# A helical minibinder against a Vibrio DUF3024 protein

A glutamate, flanked by small and hydrophobic residues, offers a negative charge in the middle of the binding site on this DUF3024 domain-containing protein from Vibrio. A 67-residue minibinder faced the site with two helices. All structures and binding effects described here were computed, not measured.

Target: MPSEIEIQRIKRRAEQLCHWRNENVSAELGKACFDIQAQQFVFYKTAFAVDSIHCQRDIEVAKLHYEPTGKQWHLFIRSNDNDINRDVEWQAHITHPMHVDALSLLSVIERDQDEYIWG

Starting binder: LRYFEPPKESKAYFDRRFPELRGLFREAKRRGDERAARRYARLIEEAAEEHRESLRAVRRREAAAAQ

The predicted pose of the binder on its target:
Amino acid sequence: MPSEIEIQRIKRRAEQLCHWRNENVSAELGKACFDIQAQQFVFYKTAFAVDSIHCQRDIEVAKLHYEPTGKQWHLFIRSNDNDINRDVEWQAHITHPMHVDALSLLSVIERDQDEYIWG
Amino acid sequence: LRYFEPPKESKAYFDRRFPELRGLFREAKRRGDERAARRYARLIEEAAEEHRESLRAVRRREAAAAQ
């Protein structure tokens, strides 16, 4: 199980990641957010549908999950190609599926060099 | 990265440009001008790609500066 200290470090880094993105990326491309559930950090973007200017949609884009057996973090990305209206299907990140240090995977989410996450 | 200044085509530019284009799109649809509506939809997509490209340029400069 990750320690409370490690969880707080991940949380602070995730907050910085979302804050940076929201300072530098137009809301048109979706505002970055995350949620914490048990052993998971779920990242999503809040976007408006084309003809729903009063309705925001939360589109889940990445998930960090702690696997206690291997004592390592797994990075998942959304596998639902162009169908953002369905419940998310998770797949492992193509090139960075796991790491013992969650901060390394947060850097992958932040940089998104292959554009698998924020789209 | 928090204090890194974005390139010329900054968030502020796109935050103004997107509502402008969406307003033009909605007006074209309201008057039934489908040709104009398709043109504005393309401009919205082009602006989104321009914004993404400006963000890629930021990442490339950060990578170069780290060397």

On the binder's first helix, R22 formed a salt bridge with that glutamate, target E28. F18 lay against target S26 and E28, D15 hydrogen-bonded to S26, and K11 ran along target E23 to S26. On the second helix, H51 met target S26 and L29, L55 covered target V25, and R56 and R59 paired with target E115. Each design was made from the incumbent, the best so far, and compared with it.

## R2->A

With R2->A, predicted binding was essentially unchanged. Neither side chain made lasting contact with the target from this binder loop, and the starting design stayed the incumbent.

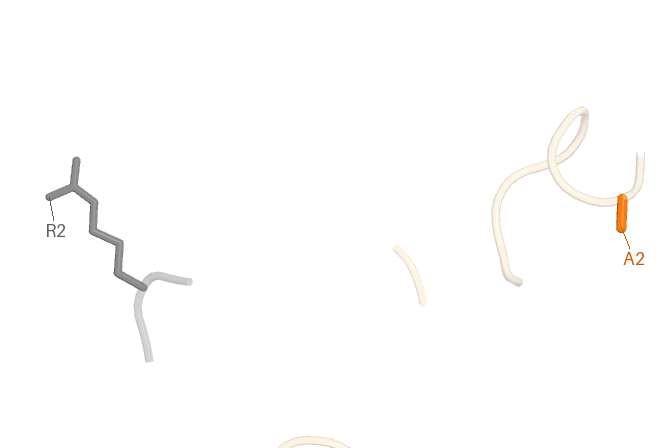
R2->A, with the old binder overlaid on the new pose, the old side chain gray and the new orange; target residues, blue in these close-ups, are too distant to appear. The close-ups each come from a single predicted structure, whose polar contacts are dashed; the text counts only contacts that most of the models share.

## R22->F and H51->N

The design with R22->F and H51->N was predicted to bind far worse. It had no reliable pose. Phenylalanine could not replace the salt bridge to target E28, and asparagine lacked the ring that had rested on target S26 and L29. Either loss may have mattered, and both swaps were dropped.

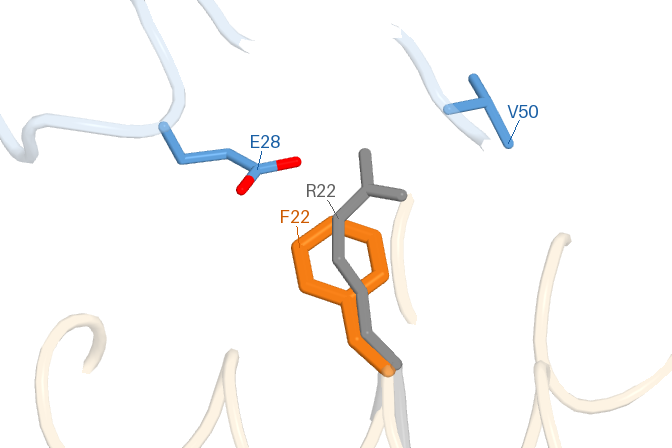
R22->F, overlaid on the earlier pose, with target E28 and V50.

## R2->P and A48->R

R2->P with A48->R was predicted to bind far better, and this design became the incumbent. Binder A48 had only grazed target L29. The arginine stretched along target E28, L29 and V50, forming a salt bridge with E28 and a hydrogen bond to the backbone of target F48. Binder R22 also gained a hydrogen bond to the target's S52 backbone, and binder F25 met target I53. Since P2 stayed clear of the target, R48 was the likelier cause, though it was not tested alone.

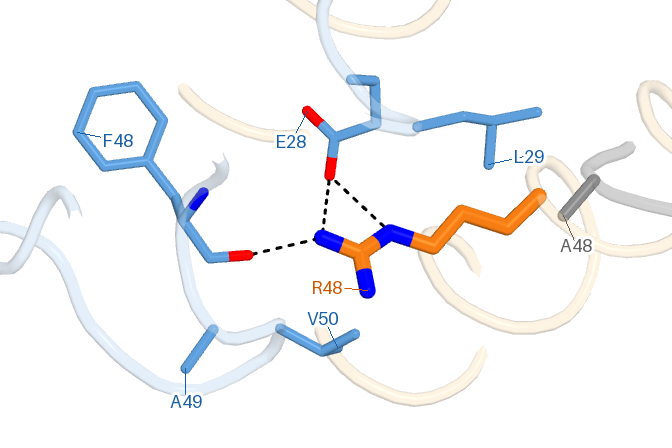
A48->R with target E28, L29, F48, A49 and V50.

## R26->E and R48->Q

Predicted binding worsened with R26->E and R48->Q, and neither was kept. Glutamine still hydrogen-bonded to target E28 and touched L29, but gave up the salt bridge and the reach to target V50 and F48. Binder E26 scarcely met target I53, where the longer arginine had packed. Binder R22 also lost its bonds to the target backbone at A49 and S52.

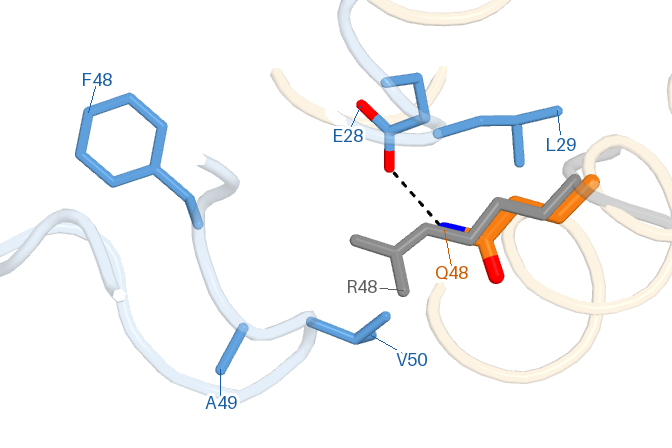
R48->Q with target E28, L29, F48, A49 and V50.

## E45->L and R48->V

Combining E45->L and R48->V gave a design predicted to bind far worse. No dependable pose emerged, and the incumbent stood. Binder E45 had leaned on target V50, so leucine might have seemed compatible. Valine, however, had neither the length nor the charge with which R48 engaged target E28, a plausible source of the loss.

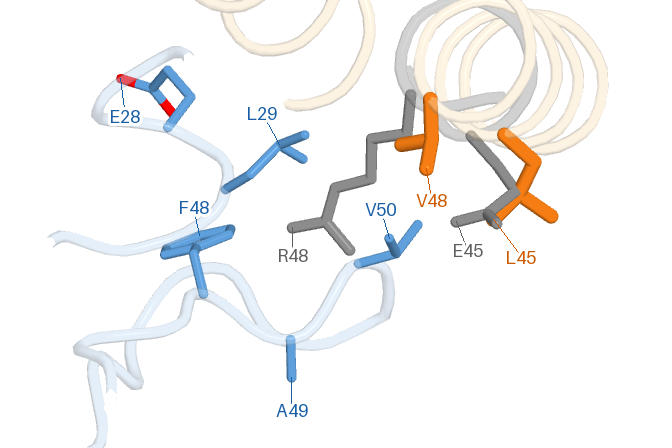
R48->V and E45->L with target E28, L29, F48, A49 and V50.

## F18->Y and R26->H

The swaps F18->Y and R26->H were predicted to bind worse and were discarded. Tyrosine still lay against target S26 and E28, and histidine against target I53, so their own contacts did not explain the result. Elsewhere, binder F25 left target I53, binder H51 stopped packing on target S26, and binder R59 approached the like charge of target R21.

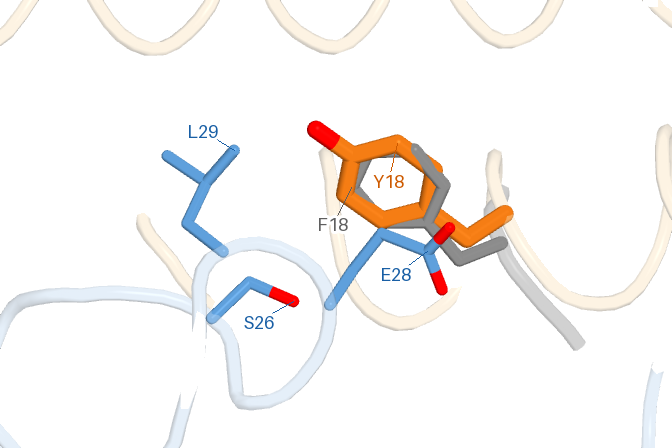
F18->Y with target S26, E28 and L29.

## F25->Y and R56->G

F25->Y with R56->G was predicted to bind worse, leaving the incumbent in place. Tyrosine kept contact with target D51 but not I53, while glycine removed a salt bridge to target E115. Binder R22 lost its bond to the target's S52 backbone. New contacts between binder R59 and target R111 apparently did not compensate.

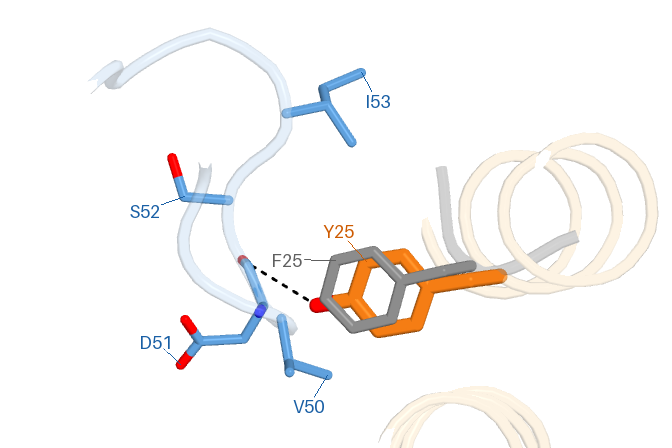
F25->Y with target V50, D51, S52 and I53.

## P19->R and A41->P

The design carrying P19->R and A41->P was predicted to bind better and took over as incumbent. Binder A41 had hardly reached target V50, whereas the proline's nonpolar ring settled against it. Binder position 19 made no steady contact before or after, although removing a proline from the first helix could have helped indirectly.

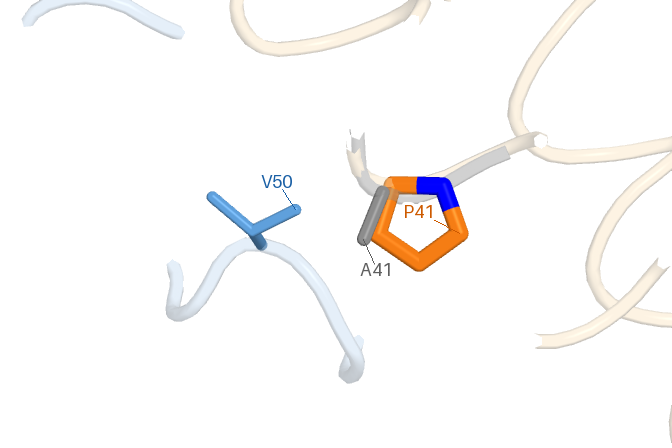
A41->P with target V50.

## F18->L and R59->K

With F18->L and R59->K, the binder was predicted to bind far worse. Its pose became uncertain, and both swaps were set aside. Leucine removed the flat ring beside target S26 and E28. Lysine kept the charge that had paired with target E115, but with less reach and fewer ways to hydrogen-bond. Their effects could not be separated.

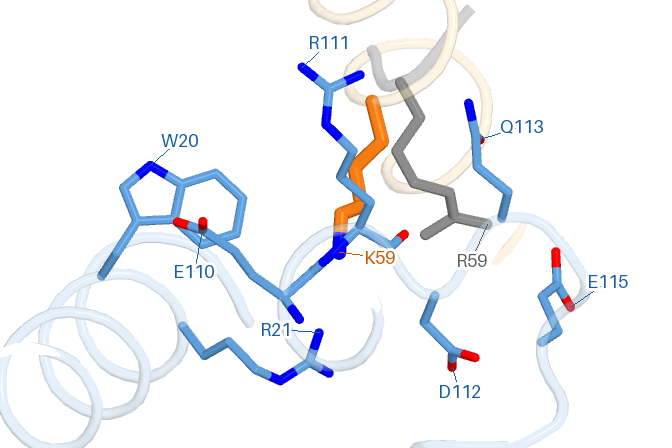
R59->K, overlaid on the earlier pose, with nearby target residues including R21, R111 and E115.

## R19->L

R19->L was predicted to bind about as well as the incumbent, which kept R19. Neither residue engaged the target, suggesting that the earlier gain had not depended on arginine itself at this position.

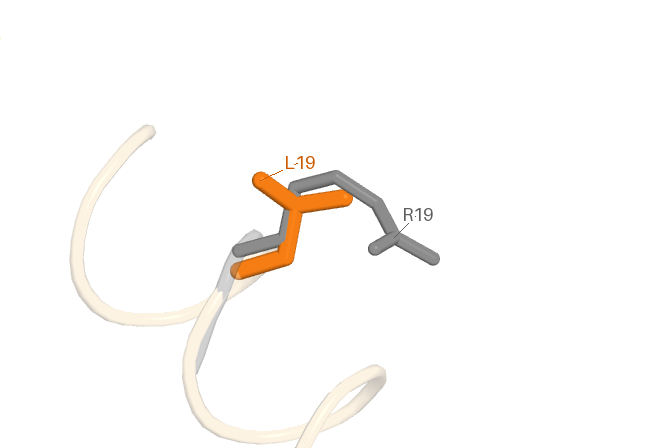
R19->L, with no target residue near enough to be drawn.

## K11->R and R48->V

Together, K11->R and R48->V were predicted to bind far worse and were not retained. Binder R11 preserved the lysine's packing and added hydrogen bonds to the target backbone at N22 and E23. Binder V48, though, touched only target L29, abandoning E28, F48 and V50. Binder R22 also let go of target S52, and binder R52 of target L29. These losses probably outweighed the new bonds.

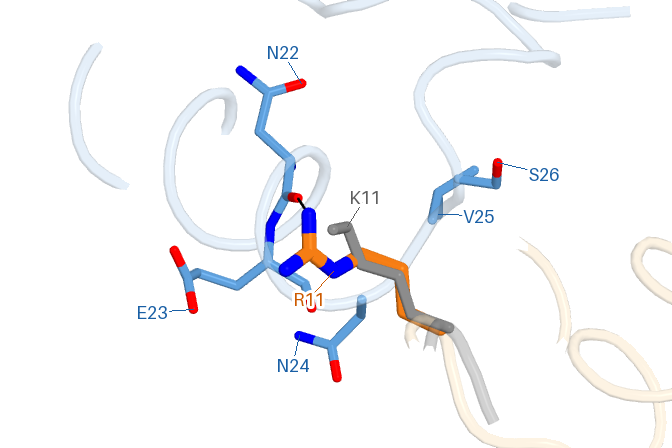
K11->R with target N22, E23, N24, V25 and S26.

## R48->K and L55->S

Binding was predicted to be far worse after R48->K and L55->S, so the incumbent remained. Despite its positive charge, lysine contacted only target L29. This suggested that arginine's broad guanidinium group mattered for joining target E28 to the F48 backbone. Small, polar serine barely reached target V25, and binder R22, R26 and I44 lost contacts with the target loop spanning V50 to I53.

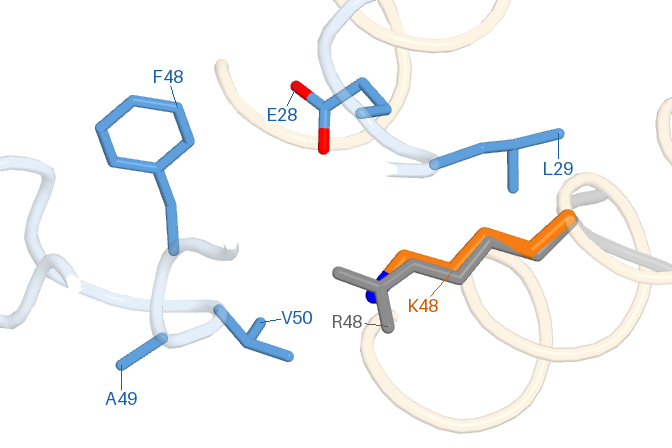
R48->K with target E28, L29, F48, A49 and V50.

## K11->R and L55->A

The pairing of K11->R and L55->A was predicted to bind far worse and was dropped. R11 again bonded to the target backbone at N22 and E23, but alanine lost hold of target V25, and binder R59 neared target R21. With R48 intact, the result pointed to a need for nonpolar bulk at binder position 55, although a cost from R11 could not be excluded.

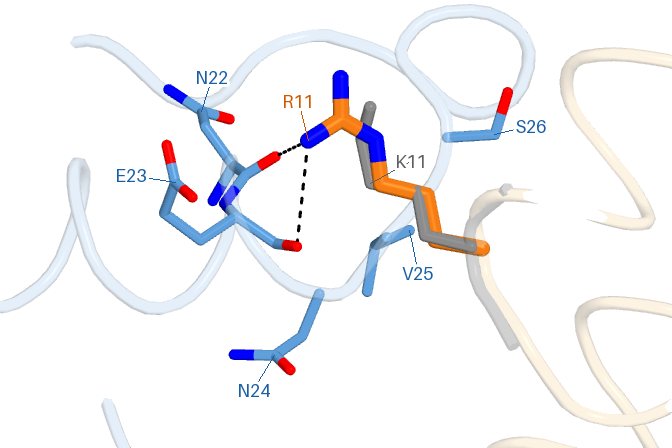
K11->R with target N22, E23, N24, V25 and S26.

## R48->V and L55->I

R48->V with L55->I was predicted to bind far worse, and neither swap survived. Isoleucine maintained the contact with target V25, while valine again reached only target L29. Binder R22, R26 and R52 lost contacts too. The removal of R48 thus seemed the more probable cause.

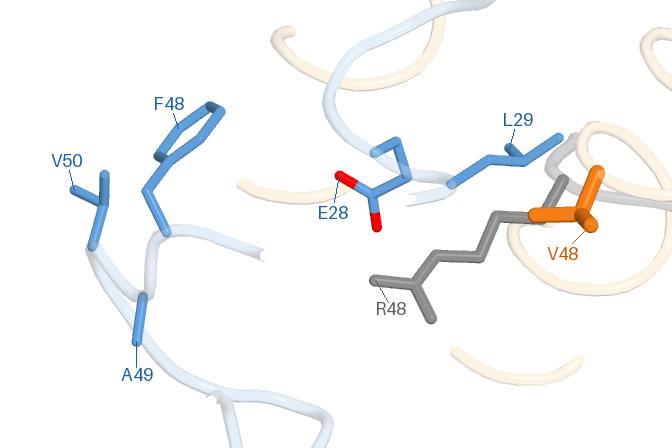
R48->V with target E28, L29, F48, A49 and V50.

## P7->F

The single swap P7->F was predicted to bind better, making this design the incumbent. Proline had made no lasting contact from the start of the binder's first helix. Phenylalanine reached target W20 and N24, probably helping by burying aromatic surface at the edge of the interface.

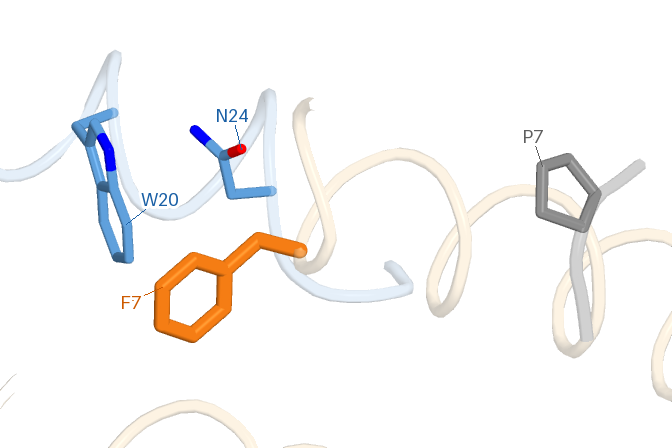
P7->F, with the old binder overlaid on the new pose, beside target W20 and N24.

## F18->H and H51->S

A design with F18->H and H51->S was predicted to bind far worse and was not adopted. Binder H18 gained a hydrogen bond to target E28 but left target S26. Binder S51 still touched target L29, yet lost both the packing on S26 and the bond to its backbone. Binder K11 withdrew from S26 as well. Uncovering this serine plausibly cost more than was gained, even with a new bond from binder D15 to the target's A27 backbone.

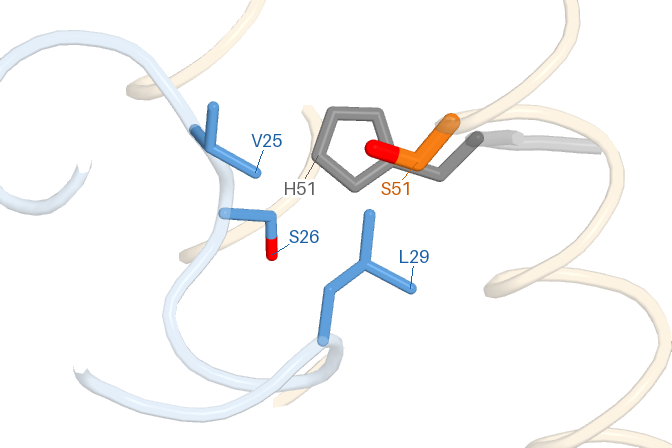
H51->S with target V25, S26 and L29.

## What the target wants

The best design carried R2->P, P7->F, P19->R, A41->P and A48->R. It was predicted to bind far better than the start, with a confidently modelled interface.

Final binder: LPYFEPFKESKAYFDRRFRELRGLFREAKRRGDERAARRYPRLIEEAREEHRESLRAVRRREAAAAQ

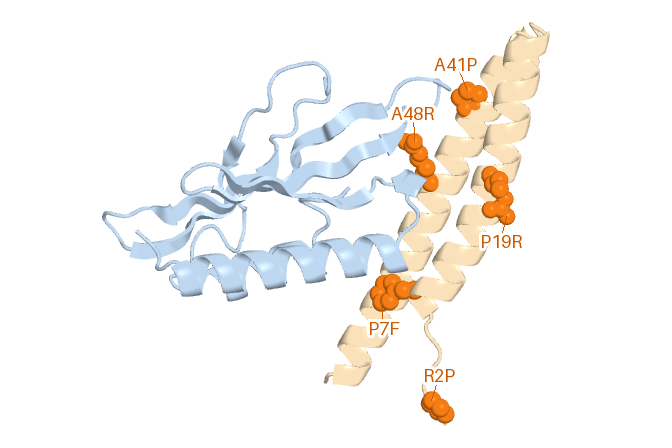
The final complex, with the target pale blue, the binder pale orange and side chains that differ from the start as orange spheres.

The predictions favored arginines at binder positions 22 and 48, each pairing with target E28 and bonding to nearby target backbone. They favored rings around target S26, supplied by binder F18 and H51, with D15 as a hydrogen-bond partner and K11 alongside. Nonpolar target residues were best covered: V25 by binder L55, V50 by P41 and I44, I53 by F25 and R26, and W20 by F7. Binder R56 supplied a positive charge for target E115, while R59 ended near target R21, a possible repulsion.

The predictions argued against replacing binder R48, even with lysine, shrinking L55, or altering F18 and H51, although these swaps always came paired with others. Added hydrogen bonds did not rescue designs that gave up central packing. Binder positions 2 and 19 appeared tolerant, and the one gain traceable to a single swap came from extending an aromatic side chain to target W20 and N24.